# Replacements in an antibody Fv against a molybdopterin synthase subunit

The target is the molybdopterin synthase sulfur carrier subunit from Xanthomonadales: MQVDVRYFAELSERAGSDQQRIQLTASTDAAALYARLQAEHGFRFPIQAMRVAVNGRLADWSQALDDGDEVCFLPPFSGG

The starting Fv, numbered sequentially along each chain: VH: EVQLQQSGPELVKPGASVKISCKASGYDFEYSAMNWVKQSHGKNLEWIGLIDSGSGDTRYNQKFKGKATLTVDKSSRTAYMELLSLTSEDSAVYYCARLYIGDLGLDVWGAGTTVTVSS VL: DIQMTQTTSSLSASLGDRVTISCRASQDISKKLHWYQQKPDGTVNLLIFYTKIYESGVPSRFSGSGSGTDYSLTISNLEQEDIATYFCQQSGSLPSTFGGGTKLEIK

Folding the sequences together gives this model.
Amino acid sequence: MQVDVRYFAELSERAGSDQQRIQLTASTDAAALYARLQAEHGFRFPIQAMRVAVNGRLADWSQALDDGDEVCFLPPFSGG
Amino acid sequence: EVQLQQSGPELVKPGASVKISCKASGYDFEYSAMNWVKQSHGKNLEWIGLIDSGSGDTRYNQKFKGKATLTVDKSSRTAYMELLSLTSEDSAVYYCARLYIGDLGLDVWGAGTTVTVSS
Amino acid sequence: DIQMTQTTSSLSASLGDRVTISCRASQDISKKLHWYQQKPDGTVNLLIFYTKIYESGVPSRFSGSGSGTDYSLTISNLEQEDIATYFCQQSGSLPSTFGGGTKLEIK
């Protein structure tokens, strides 16, 4: 299973890219995907401080992901 | 239910000041920034600035520095904008609008406060 | 400052029509583009943020697209409740700036 991840704001700076294609071997929800990417990139936000969108719609963190999904992780506001 | 309740309309004389309030309810006020937007002639929208409701830190559109002052009172979950040295060009509708968790654009707007400056 | 241009200030269309509202930025805003609907009573609603991510409760007949400097909002199968003025806003650079608005009327 393969999904496309979009990063915004501090997440994209930490990841070094606005996007990342992820190969998944089993059914995964948005929370589990974030936890994996958080460990990989050192993201500092818990999911409670963020929102997630799947295929352009705001989603629950427990939403199961399907092959070809676009997943957007939306970090909290960070003022200037 | 998330709501932003703005104070009522203001009729003021040139040279005066006015302070507009925006009371927030239904969400964690400190995880947000309150933005202020001016609408002139029922059409043109201008971003005035924002205030981080947690830290009190502000960012202003340079055009409104010296005109607008943004503050918050965390205990009452209320944001304020004070407009100084009013002229007829300040006659407009002023909106508060929140920027909340996930940096999702301005997802909730107040109903607007009409300020009319007349001599 | 980044200038946002909505070249069509007013649009007249029929119920059931498909319309497209354009928004152009004076420089690349990297898809940090949001769409707002202002009803005749002044109520403002966020419809779409980051070009094509939809706010809760937004009907599927609304869609957003674009990249770089060129963005659009498409409304298919127009309904009476879609009478409003539509604004784009960029958040890629401070100060955040709005387009001039496109007033949609149904004849």

All structures and binding changes here are computational predictions, not measurements.

## Round 1: light S56N

What happens when light Ser56, in CDR-L2, becomes asparagine?

Predicted binding is essentially unchanged, so the starting design remains the incumbent. Both small polar residues only graze target Leu58, suggesting that this position contributes little. Light Lys31 also comes near the similarly charged target Arg6, with no evident net cost.

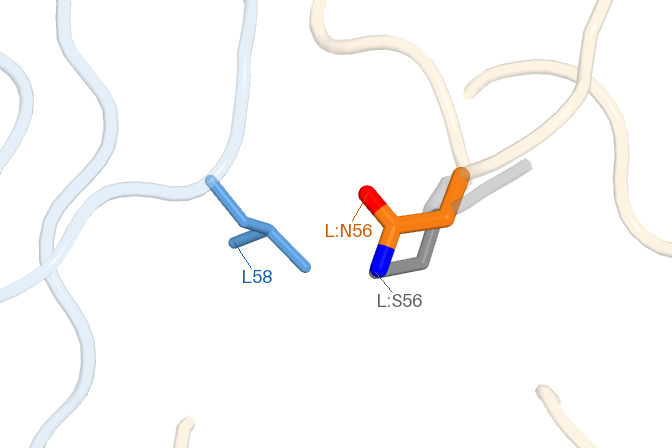
Light S56N beside target Leu58, with the old side chain in gray, the new one in orange and target residues in blue. The close-ups each come from a single predicted structure, whose polar contacts are dashed; the text counts only contacts that most of the models share.

## Round 2: light Y50M

How does methionine fare in place of light Tyr50 in CDR-L2?

The replacement is predicted to weaken binding and is dropped. Both residues lie against target Phe8, so the contacts alone do not explain the loss. A flat, rigid ring may suit this aromatic partner better than a flexible chain does.

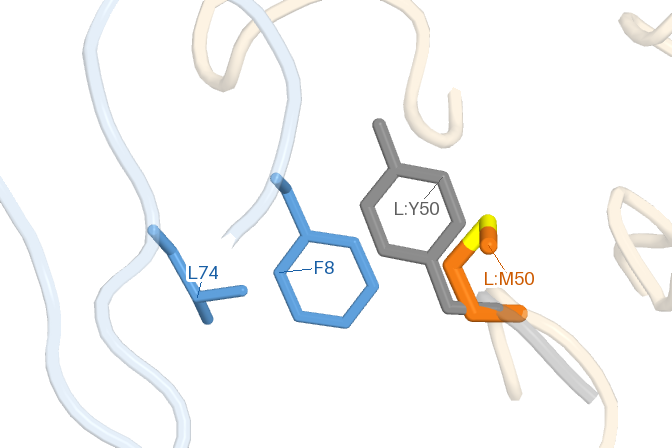
Light Y50M with target Phe8 and Leu74.

## Round 3: light Y54M

What does methionine do at light Tyr54, further along the same loop?

This variant is a poorer predicted binder than the incumbent. Tyrosine forms a backbone-to-backbone hydrogen bond with target Gly56 and rests against both that residue and target Arg57. Methionine keeps the bond and the arginine contact but loses the glycine packing, probably because it offers a narrower surface.

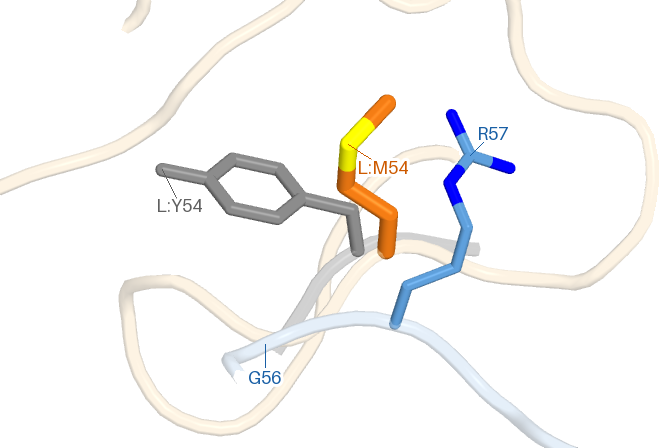
Light Y54M with target Gly56 and Arg57.

## Round 4: light I53V

What follows from shortening light Ile53, in CDR-L2, to valine?

The change is predicted to impair binding, and isoleucine stays. It nestles against target Phe8 and Cys72, whereas valine only brushes target Ala53 and Gly56. The extra carbon seems necessary to reach this hydrophobic patch.

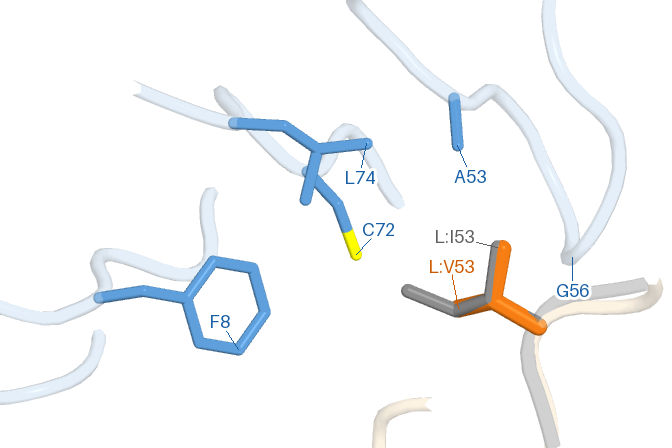
Light I53V with target Phe8, Ala53, Gly56, Cys72 and Leu74.

## Round 5: heavy A33V

How does the design respond when heavy Ala33, in CDR-H1, grows to valine?

Valine is predicted to diminish binding and is discarded. Alanine sits snugly against target Phe77, but valine makes only glancing contact, and heavy Asp52 loses its hold on the same ring. A branched side chain probably crowds the pocket.

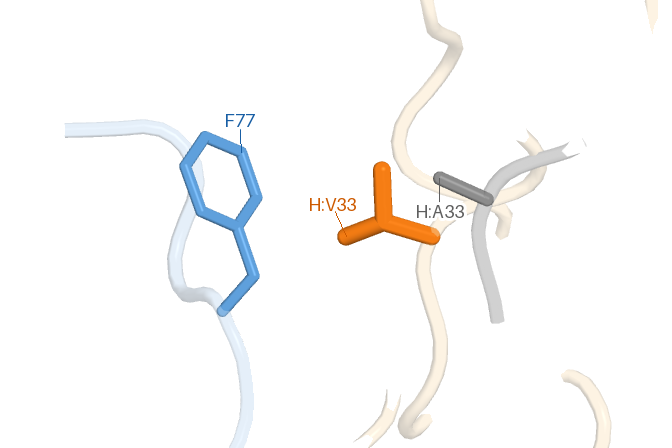
Heavy A33V with target Phe77.

## Round 6: light F49H

What is the effect of histidine at light Phe49, a framework position?

It is predicted to weaken binding, so the incumbent stands. Phenylalanine leans on target Leu74, while the smaller, more polar histidine finds no stable partner, and light Ile53 parts from target Cys72. Heavy Asp103 gains packing and a hydrogen bond to the backbone of target Ala9, apparently too little to repay the lost hydrophobic contacts.

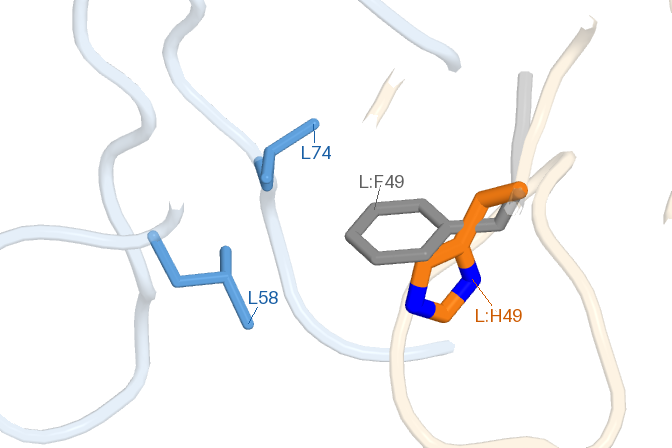
Light F49H with target Leu58 and Leu74.

## Round 7: heavy L99E

What happens when heavy Leu99, in CDR-H3, becomes glutamate?

The replacement is predicted to improve binding, and this design becomes the incumbent. Glutamate lies against target Phe77 as leucine did, presumably using its methylene groups. Heavy Tyr100 gains a hydrogen bond to the backbone of target Ala49, while heavy Gly102 loses its backbone bond with target Pro75 and light Ile53 leaves target Cys72. The loop may settle more favorably, but these mixed changes do not clearly explain the gain.

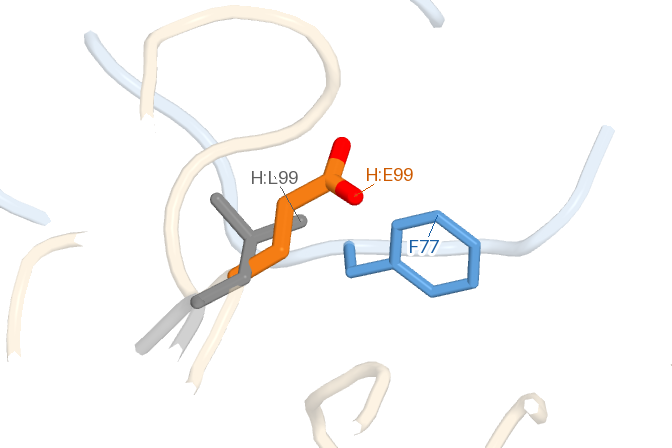
Heavy L99E with target Phe77.

## Round 8: light F49H

How does histidine at light Phe49 fare with heavy Glu99 in place?

It yields a far poorer predicted binder and is set aside. The incumbent's phenylalanine contacts target Leu74, but the variant cannot be placed reliably on the target, so its contacts are unknown. Together with round 6, this suggests that the site needs a nonpolar side chain.

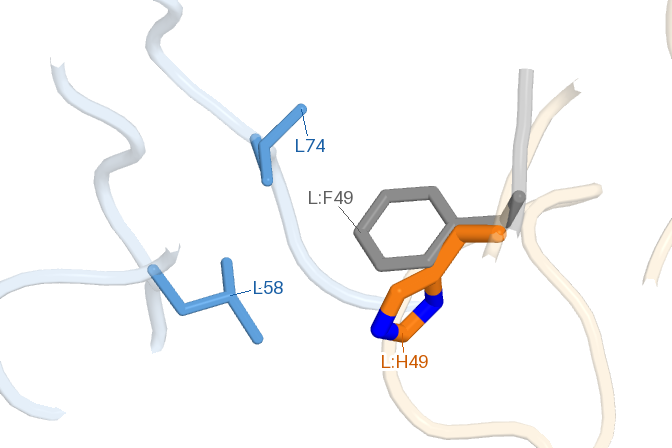
Light F49H with target Leu58 and Leu74.

## Round 9: heavy Y100W

What comes of exchanging heavy Tyr100, in CDR-H3, for tryptophan?

The exchange is predicted to diminish binding, so tyrosine remains. Both keep a backbone hydrogen bond with target Phe77. Tyrosine also bonds to the backbone of target Ala49 and rests on target Pro76, and tryptophan trades these for packing against target Met50 and Arg51. The bulkier ring, lacking a hydroxyl, seems to fit less well.

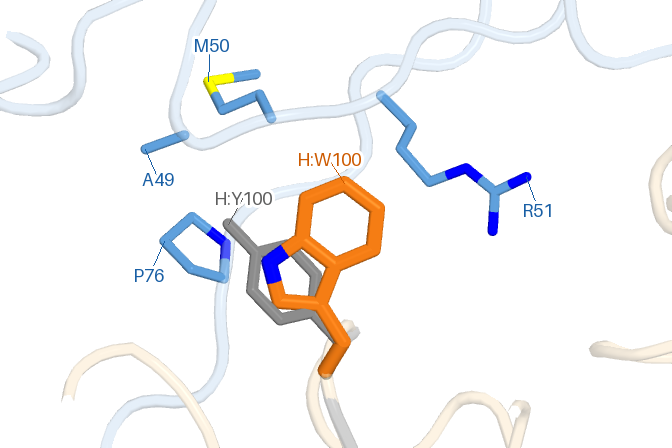
Heavy Y100W with target Ala49, Met50, Arg51 and Pro76.

## Round 10: light Y54L

How does leucine compare with the incumbent's light Tyr54?

Leucine is predicted to impair binding and is not kept. The backbone bond with target Gly56 survives, but packing against target Arg57 disappears, as does contact between heavy Tyr31 and target Ala49. As with methionine, hydrophobicity alone appears not to substitute for the ring.

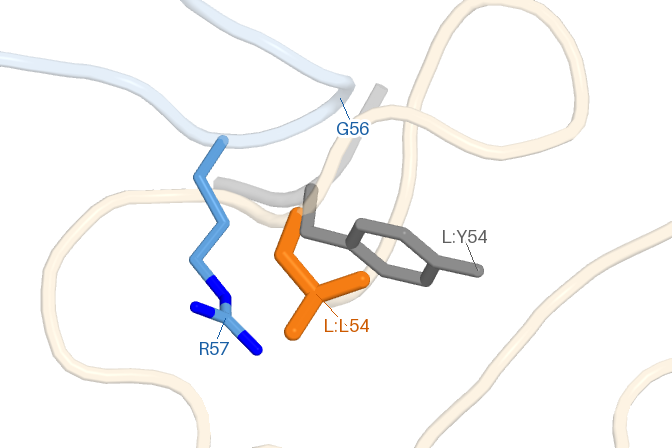
Light Y54L with target Gly56 and Arg57.

## Round 11: light Y54Q

What about a polar residue, glutamine, at light Tyr54?

This variant is a poorer predicted binder, leaving the incumbent in place. Glutamine retains the backbone bond with target Gly56 and hydrogen bonds to target Arg57 instead of packing against it. Light Lys52 gains a salt bridge with target Glu70, and light Ile53 meets target Ala53. Since these gains fall short, the likeliest theme across the replacements here is that the arginine favors an aromatic face.

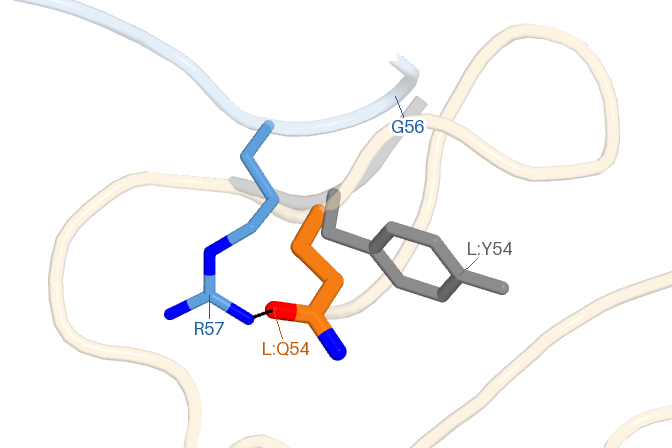
Light Y54Q with target Gly56 and Arg57.

## Round 12: heavy G102F

What happens when heavy Gly102, in CDR-H3, becomes phenylalanine?

The change is predicted to boost binding and joins L99E in the new incumbent. Glycine only skims target Pro75 and Phe77. Phenylalanine presses against target Ala9 and Phe77, and the backbone hydrogen bond with Pro75 returns. The ring probably fills vacant nonpolar space and steadies the loop.

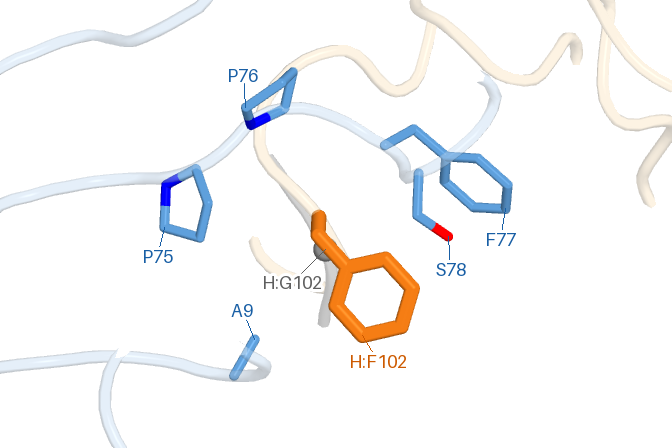
Heavy G102F with target Ala9, Pro75, Pro76, Phe77 and Ser78.

## Round 13: heavy S32A

What does removing the hydroxyl of heavy Ser32, in CDR-H1, do?

Alanine is predicted to strengthen binding and is carried forward into the incumbent. Like serine, it hardly contacts target Phe77. Its neighbor, heavy Tyr31, however, gains backbone hydrogen bonds with target Phe77 and Ser78 and packs against target Gly79. The benefit looks indirect, perhaps a loop shape better matched to the target's tail.

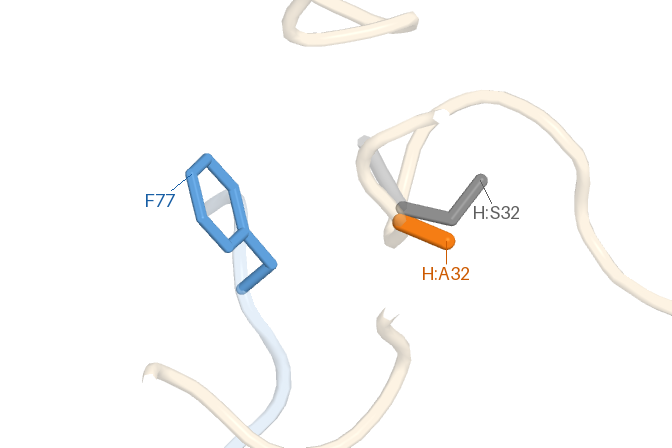
Heavy S32A with target Phe77.

## Round 14: heavy E30I

How does isoleucine fare at heavy Glu30 in CDR-H1?

Predicted binding stays about level, and the incumbent is retained. Glutamate lightly brushes target Ser78 and Gly80, while isoleucine settles against Gly80. A terminal glycine likely offers too little surface to reward a hydrophobic partner.

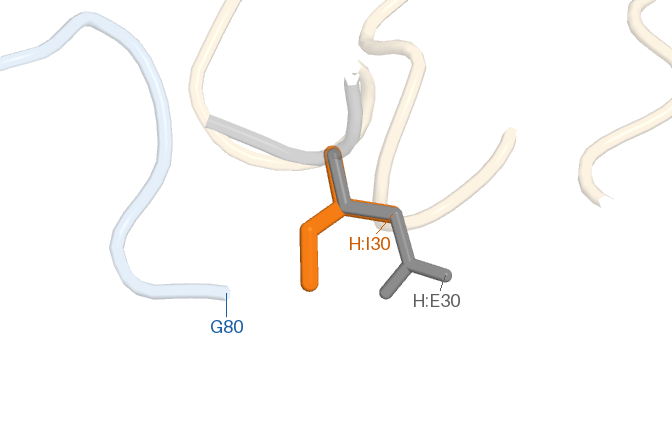
Heavy E30I with target Gly80.

## Round 15: heavy D52I

What results from putting isoleucine at heavy Asp52 in CDR-H2?

The replacement is predicted to weaken binding, so aspartate stays. Both contact target Phe77, but only aspartate hydrogen bonds to target Ser78. Heavy Tyr31 also loses its Ser78 backbone bond and its packing with target Gly79, and heavy Leu50 slips off Phe77. The polar anchor probably holds the tail in position for these neighbors.

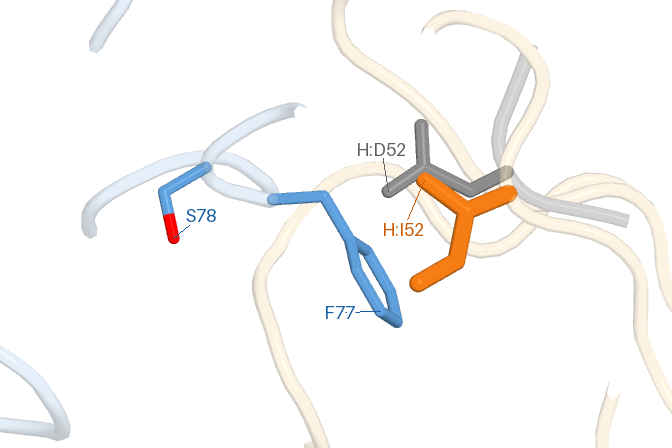
Heavy D52I with target Phe77 and Ser78.

## The design with heavy S32A/L99E/G102F

The best design overall carries heavy S32A/L99E/G102F. It is a far better predicted binder than the start, and its interface is modelled with confidence.

Its sequence is: VH: EVQLQQSGPELVKPGASVKISCKASGYDFEYAAMNWVKQSHGKNLEWIGLIDSGSGDTRYNQKFKGKATLTVDKSSRTAYMELLSLTSEDSAVYYCAREYIFDLGLDVWGAGTTVTVSS VL: DIQMTQTTSSLSASLGDRVTISCRASQDISKKLHWYQQKPDGTVNLLIFYTKIYESGVPSRFSGSGSGTDYSLTISNLEQEDIATYFCQQSGSLPSTFGGGTKLEIK

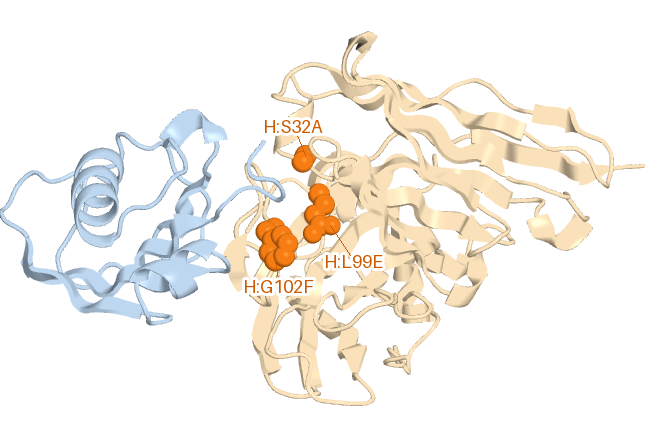
The final complex, with the target in pale blue, the binder in pale orange and side chains that differ from the start as orange spheres.

## What this target wants

The predictions favor a close-fitting pocket around target Phe77, lined by heavy Ala33, Leu50, Asp52, Glu99 and Phe102. In the heavy chain, they prefer a small residue at 33, glutamate over leucine at 99 and a large hydrophobic ring at 102. Hydrogen bonds secure the surrounding target segment: heavy Tyr31, Tyr100 and Phe102 pair with its backbone, and heavy Asp52 bonds to Ser78. Alanine at heavy 32 appears to support this arrangement.

On the light chain, the predictions favor aromatic rings at 49, 50 and 54, facing target Leu74, Phe8 and Arg57 respectively, and isoleucine over valine at 53.

They argue against exchanging those rings for polar or aliphatic residues, adding bulk at heavy 33 or 100, or removing the hydrogen-bonding group at heavy 52. The replacements tried at the fringe, light 56 and heavy 30, make little predicted difference.